# Side-chain swaps in a minibinder against an AbiEi antitoxin domain protein

Target, an AbiEi antitoxin C-terminal domain-containing protein from Actinomycetota: MPAATLLRAGERATSRSTFYRRANAGAYERIARGLYLPSDADAADWDWLEAAAKHPKATICLTSALAYYDLTDDIPQALDIAIPRGSRTPATEGAIAWHHFAADSFGLGRTTIAIPGSNMHIGIYSPERSIADAFRLRGSLGYELGRDALRRWLGQGGKPADLLEIASKLPRTRGPLLRTLEVMA

Starting binder, a helical minibinder of 92 residues: DRREEAVKNFRFRTRFAARKIEKRRRRGASEEELEELKEKTARELVEFLEEVRREVDPELADRLARAFEAGKIVKSELLRERVKERLRDFLR

Computed backbone of the complex, before any changes:
């Protein structure tokens, strides 16, 4: 399937009127104000593109990050995106669940990935940070997400020491994680 | 608006699921692994529609199910065939 290429109105066209004529003929779909995709693009990238466009520190987290790493087969209800606490939650047209993560630890385990078929990048948390967050937020996410992700991660060669190091830098995370690791032994 | 949110979430979930199945296939997953993933995915998508029916709007849930069957939500045949089987029970 062709990769998505994010377009702004008039981009890569001789004129804005030419761009809109093609859009009216069905060549593009509008994903948000001023943002378009070719109609034959993989629709799975729309929410990633909108999240990245709406906040420079947007970071894929929780169930969405775990699924990216094949650490869960759960389908998130919306794209889970972290932004630093204190940021205003962006208005979105896509299904994006914004989470405010503590500013002091926001960068812990954060990296970036290219959004396929676009000139954009988006943040994502590492497997270790994503598992740690699933344990930290188990009260709202349920206990099975983090436990199952941990089991898969260990089967992929994950090192408990690396995970516990990250967990030690987050509130209410290391203890539950350590207890779960002990039961799995 | 709860109805608008449900539509957005269903579209996201189906597209996410289709991409996940295709990604697993491209990585060389066995036919057995793919079938298990499709079946789990189909159950979860129908469970979401049942939640919409119960907690949001029964008519909307039926419309989303029918739109999915018609290929108006996602074009992936890998996902659509398995979900369509479960939707027959949902729409009865």

The site consists mostly of target loops. An acidic stretch containing D70, D73 and D74 runs into I75, P76, Q77 and A78, which form a largely nonpolar surface with A67, L79 and A95. Target residues A43 to W48 and T92 to G94 lie nearby. The binder approaches mainly with helix 1, presenting F12 and F16 among a series of lysines and arginines, while helix 2 passes beside the acidic stretch.

Every structure and outcome described here is a model's prediction, and none has been checked by experiment. Each mutant is made from the reference, meaning the best design so far, and compared with it.

## Mutant 1: K to E at position 8, L to E at position 37

What happens when glutamate replaces both K8 in helix 1 and L37 in helix 2?

Result: The pair is strongly disfavored by the calculation. In the reference, binder K8 hydrogen-bonds to the backbone of target E93 and rests against E93 and A95, while binder L37 grazes target D73. The mutant cannot be placed reliably on the target. Each swap puts negative charge near an acidic target residue, so repulsion is plausible, but this mutant alone cannot divide the blame.

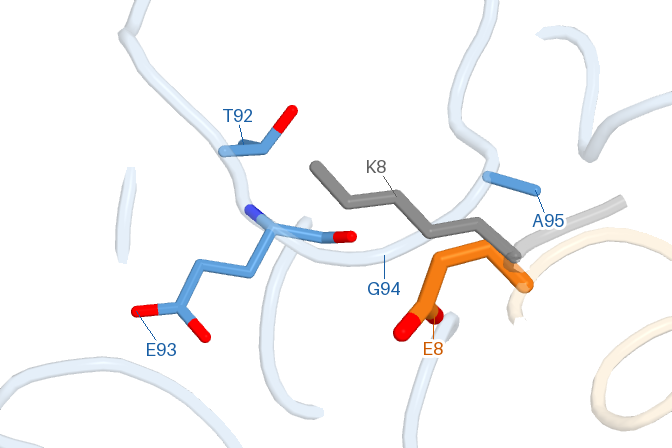
The K to E swap at position 8 beside target T92 to A95, with the old side chain gray, the new one orange and target residues blue. Here and below, any dashes link polar atoms that lie close in one sampled model; the text goes by what most predictions agree on, which may be fewer bonds.

## Mutant 2: K to R at position 40

Does it matter whether this helix 2 position holds lysine or arginine?

Result: The calculation has no real preference. Binder K40 lies against target D73, and R40 keeps that contact while adding a salt bridge to it. Both side chains are positive, so lysine may already supply most of the available attraction. K40 stays.

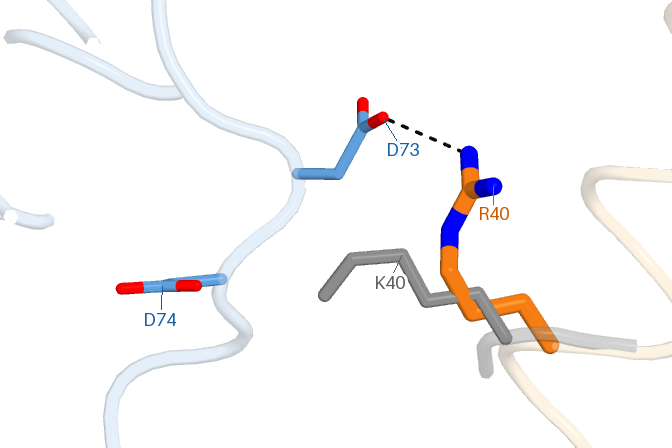
The K to R swap at position 40, with target D73 and D74.

## Mutant 3: R to M at position 26

How does the design respond to methionine in place of R26 in helix 1?

Result: It fares about the same, and the swap is not kept. Neither side chain makes a lasting contact with the target. Binder R19 loses its backbone hydrogen bond and packing with target A44, which suggests that those contacts contribute little.

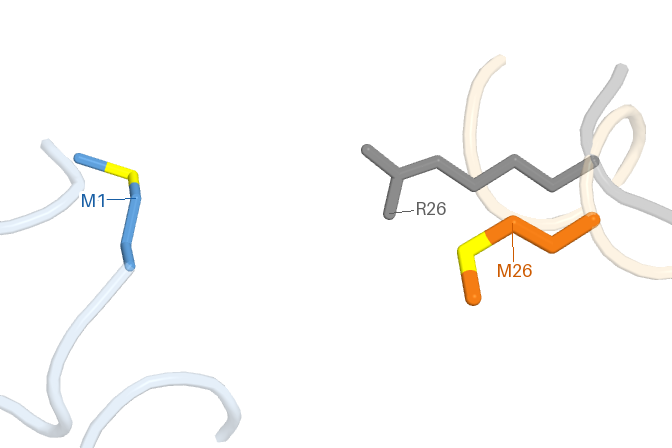
The R to M swap at position 26, with target M1.

## Mutant 4: F to L at position 16

What follows from exchanging this aromatic ring in helix 1 for leucine?

Result: The calculation disfavors leucine by a wide margin. Binder F16 sits against target A67 and P76, and with L16 no dependable arrangement of the complex emerges. Leucine is hydrophobic too, so the position probably needs the size or flat face of the ring. Aromatic rings often stack well against proline.

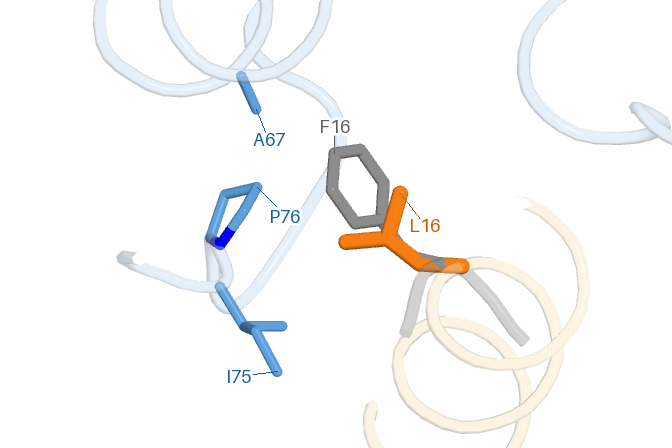
The F to L swap at position 16, with target A67, I75 and P76.

## Mutant 5: K to E at position 8

What does glutamate at position 8 do when binder L37 is left alone?

Result: The single swap is disfavored. Where binder K8 engaged target E93 and A95, E8 leaves the binder's placement uncertain. Glutamate cannot donate lysine's hydrogen bond and may be repelled by E93. The setback is smaller than in mutant 1, suggesting that the swap at position 37 adds harm in that pair.

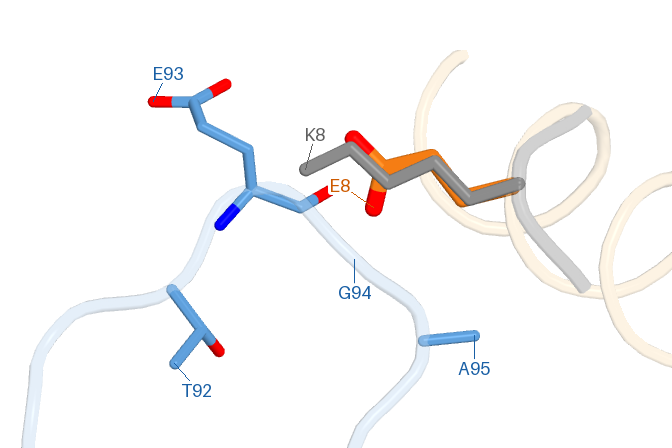
The K to E swap at position 8, with target T92, E93, G94 and A95.

## Mutant 6: F to N at position 12, K to Y at position 40

How do asparagine in helix 1 and tyrosine in helix 2 fare together?

Result: They are heavily disfavored. Binder F12 normally nestles among target D47, P76, Q77, A78, L79 and A95, and binder K40 touches target D73. The mutant has no trustworthy docked position from which to read new contacts. Replacing such a well-surrounded ring with a small polar amide is the likelier cause, although neither swap is tested alone.

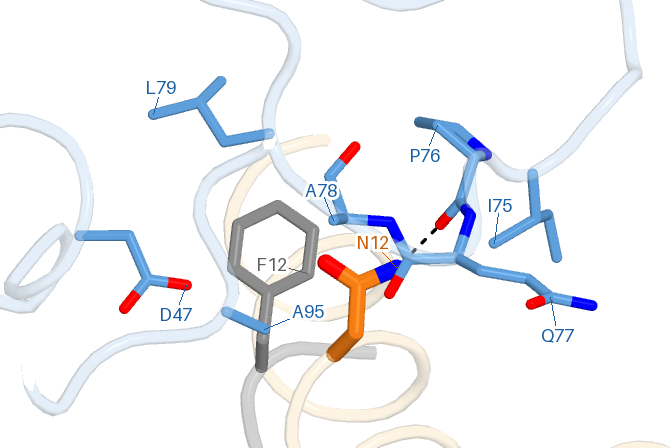
The F to N swap at position 12, with target D47, I75 to L79 and A95.

## Mutant 7: E to A at position 44

What is the effect of trimming E44 in helix 2 to alanine?

Result: Alanine is favored by the calculation, and this mutant becomes the reference. Binder E44 only brushes target D73 and I75, and A44 only brushes I75, so new packing hardly explains the gain. More likely, it helps to remove a negative charge beside the acidic loop. Binder K40 gains a salt bridge with target D73, though it also approaches the like charge of target R152, and binder R19 stops resting on the target's own A44.

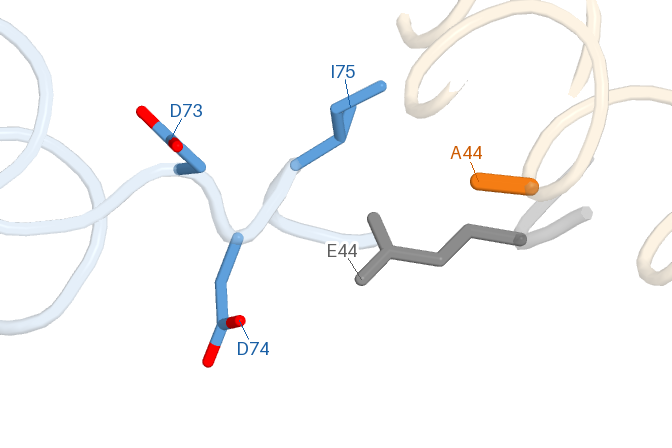
The E to A swap at position 44, with target D73, D74 and I75.

## Mutant 8: A to Q at position 44

What if that alanine now becomes glutamine?

Result: The calculation favors glutamine, which is carried into the new reference. Where alanine scarcely reached the target, binder Q44 hydrogen-bonds to the backbone of target D73 and I75 and packs against D74 and I75. Binder R13, L37 and L45 also gain packing with target Q77, D73 and I75, respectively. Glutamine has the reach of the original glutamate, but it is neutral and can donate hydrogen bonds, which seems to suit this exposed backbone.

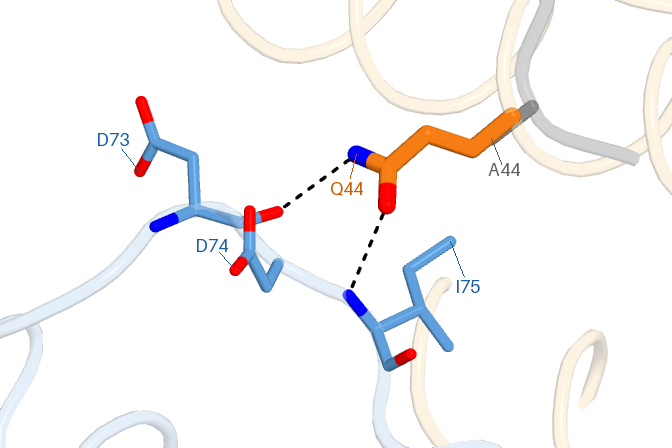
The A to Q swap at position 44, with target D73, D74 and I75.

## Mutant 9: R to H at position 11, Q to K at position 44

How does lysine at position 44 perform alongside histidine at position 11 of helix 1?

Result: This combination is strongly disfavored, so R11 and Q44 remain. Neither residue at position 11 holds a steady target contact. Binder K44 keeps the backbone hydrogen bond to target D73 and the packing with I75, and forms a salt bridge with D74, but loses the bond to the I75 backbone.

Meanwhile, binder K20 trades its links to target A67 and D70 for a salt bridge with D73. The lost interactions may outweigh the new ones, though a role for H11 cannot be excluded. Opposite charges do not guarantee a better design.

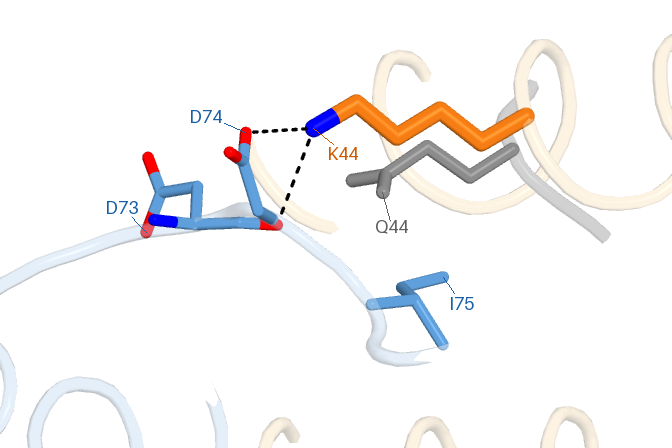
The Q to K swap at position 44, with target D73, D74 and I75.

## Mutant 10: N to L at position 9, R to Q at position 13

What comes of placing leucine and glutamine one turn apart on helix 1?

Result: The pair is favored, and both swaps enter the reference. Binder N9 only skims target Q77, A78 and A95, whereas L9 settles against A78. Binder Q13 retains arginine's packing with target I75 and Q77 and adds a hydrogen bond to the Q77 backbone.

Binder K8, A17 and K20 gain packing with target G94, I75 and D73, respectively, while binder T41 and L45 ease away from I75. Both the nonpolar contact and the backbone bond could help, and their shares cannot be separated.

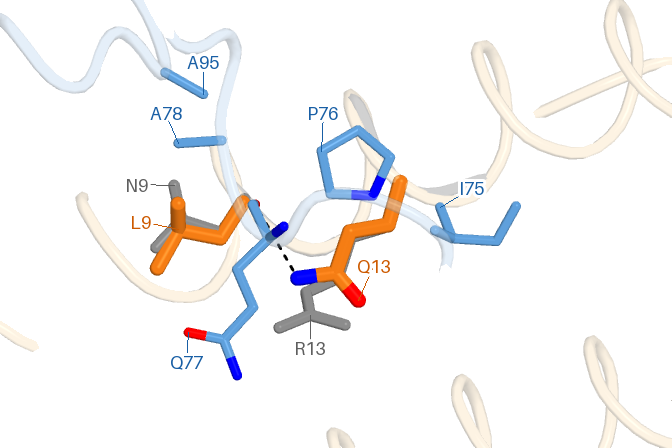
The R to Q swap at position 13 and N to L swap at position 9, with the old binder laid onto the new pose beside target I75 to A78 and A95.

## Mutant 11: T to S at position 41

Does removing a methyl group from T41 in helix 2 change anything?

Result: The swap is neither favored nor disfavored, and T41 is retained. Threonine and serine both make only glancing contact with target I75. Added packing of binder K40 with target D74, and of binder L45 with target I75, brings no clear benefit.

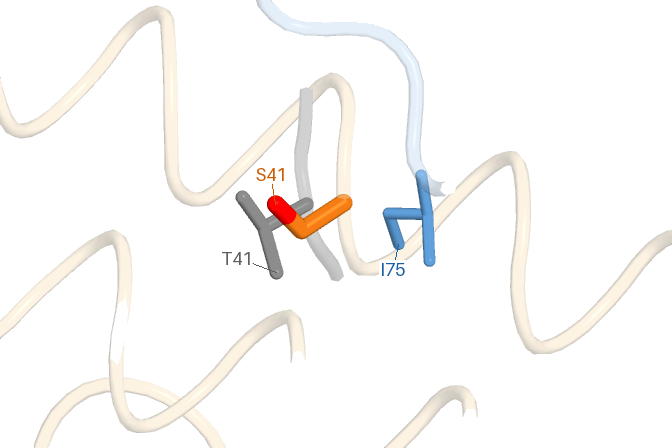
The T to S swap at position 41, with target I75.

## Mutant 12: K to W at position 20, L to I at position 64

What happens with tryptophan in helix 1 and isoleucine in helix 3?

Result: The calculation disfavors the pair. Binder K20 hydrogen-bonds to the backbone of target A67 and T72, forms a salt bridge with D70 and leans on D73. W20 spreads over target A67 and T72 through I75 and hydrogen-bonds to D70, but gives up the salt bridge and backbone bonds.

Position 64 has no stable target contact with either residue. The loss of lysine's polar interactions is therefore the more plausible cause, though the swaps are not separated.

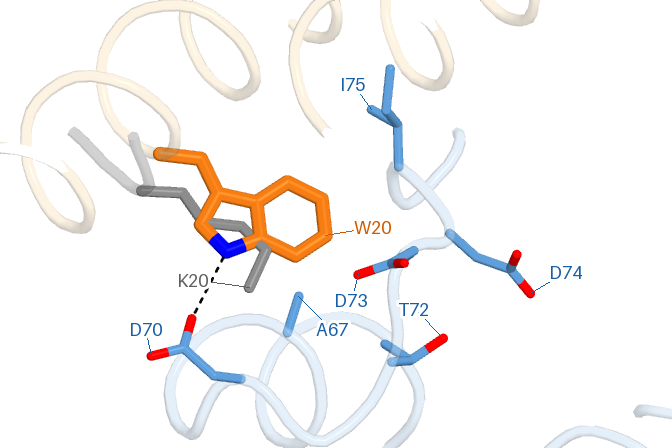
The K to W swap at position 20, with target A67, D70 and T72 to I75.

## Mutant 13: E to P at position 31

How does the design take a proline in helix 2?

Result: The outcome is essentially unchanged, and E31 stays. Neither residue engages the target. Proline often disrupts helices, but this position lies near the start of one, where it is usually easier to accommodate.

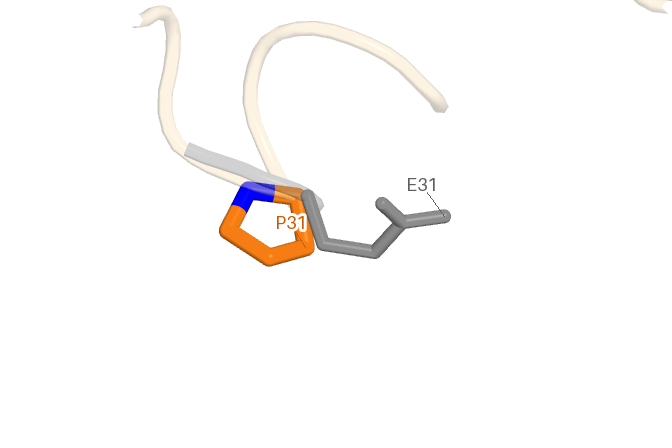
The E to P swap at position 31, with no target residue close enough to be drawn.

## Mutant 14: R to D at position 15, T to S at position 41

What does a charge reversal in helix 1 do when paired with serine at position 41?

Result: The mutant comes out about level with the reference and is not adopted. Binder R15 lightly touches target A43 and A44, while D15 has no persistent contact. Position 41 still grazes target I75.

The binder shifts, with F12 losing contact with target D47 and K20 losing its bond to target A67, while K8 and L45 gain packing with target A95 and I75, respectively. These changes may offset one another. Evidently, not every positive charge on helix 1 is needed.

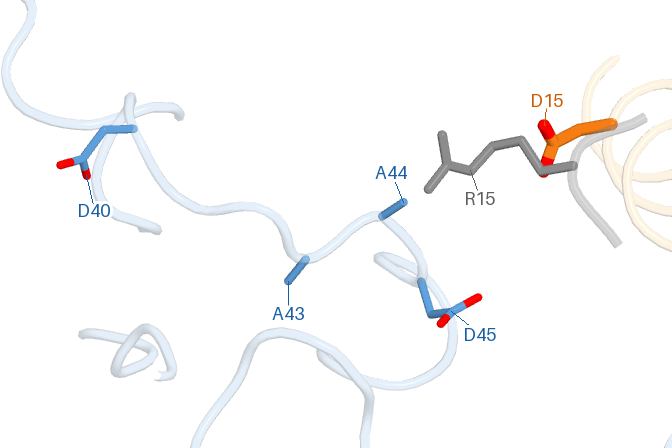
The R to D swap at position 15, with target D40, A43, A44 and D45.

## Mutant 15: L to M at position 60

How does methionine compare with leucine at this helix 3 position?

Result: The calculation treats them about equally, so L60 remains. Neither is in steady contact with the target, and the swap preserves hydrophobic character. Binder K8 loses its packing with target G94 at no evident cost.

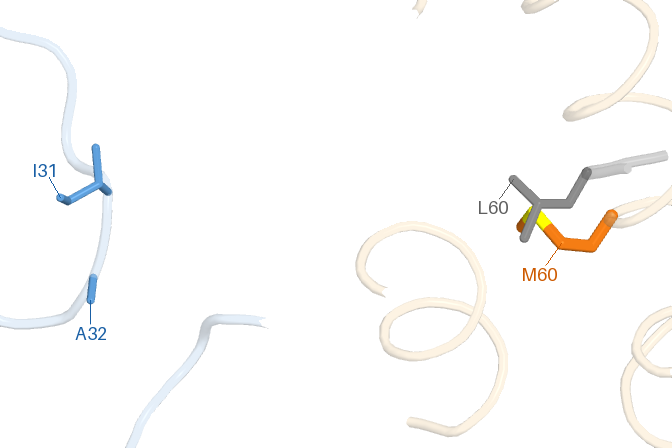
The L to M swap at position 60, with target I31 and A32.

## Mutant 16: R to H at position 27

What is the effect of histidine in place of R27, near the end of helix 1?

Result: It makes little difference, and the reference stands. Binder R27 forms a salt bridge with target D70, whereas H27 has no regular partner. Binder K20 and R24 also pair with D70, which may make that bridge dispensable. New contacts of binder R11 with target W46, and of binder R15 with the backbone of target A44, could also compensate.

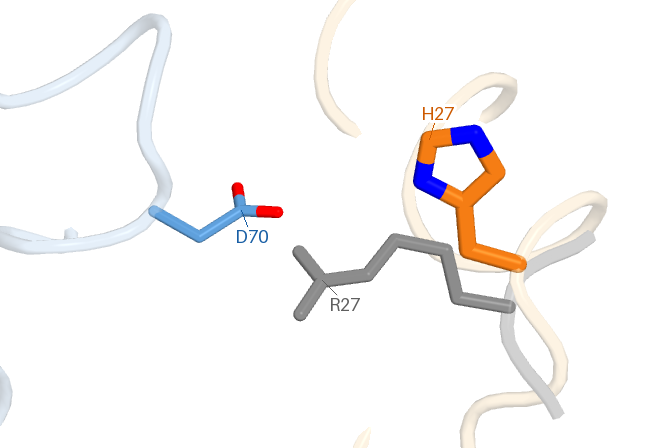
The R to H swap at position 27, with target D70.

## The final design

The best design overall is mutant 10: DRREEAVKLFRFQTRFAARKIEKRRRRGASEEELEELKEKTARQLVEFLEEVRREVDPELADRLARAFEAGKIVKSELLRERVKERLRDFLR

It differs from the start by N to L at position 9, R to Q at position 13 and E to Q at position 44, the last reached by way of alanine. The calculation strongly favors it over the starting binder, and its interface is predicted with confidence.

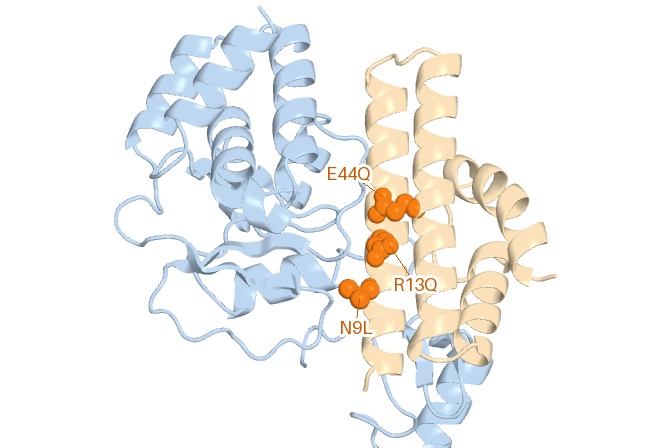
The final complex, with the target pale blue, the binder pale orange and the side chains that differ from the start as orange spheres.

## What this target wants from a binder

The predictions favor an aromatic center on helix 1, with binder F12 and F16 covering the surface around target P76. Leucine is a poor substitute at position 16, while the case for F12 rests on its contacts and a double swap. Beside this center, they favor neutral side chains that hydrogen-bond to the target's loop backbone: binder Q44 at target I75, and binder Q13 at target Q77, the latter introduced together with a nonpolar L9 against target A78.

Lysine appears to suit binder position 8, by target E93, and position 20, by target D70, where it combines positive charge with backbone hydrogen bonds. Binder R19, K23 and R24 add further polar contacts, though none is swapped here, and position 40 accepts lysine or arginine. Positions 15, 26, 27, 31, 41 and 60 tolerate the swaps tried without gaining from them.

The predictions argue against shrinking the aromatic residues and against acidic side chains at positions 8, 44 and probably 37. They also give no reason to trade backbone hydrogen bonds for extra bulk or another salt bridge, since the mutants carrying W20 and K44 both fall behind.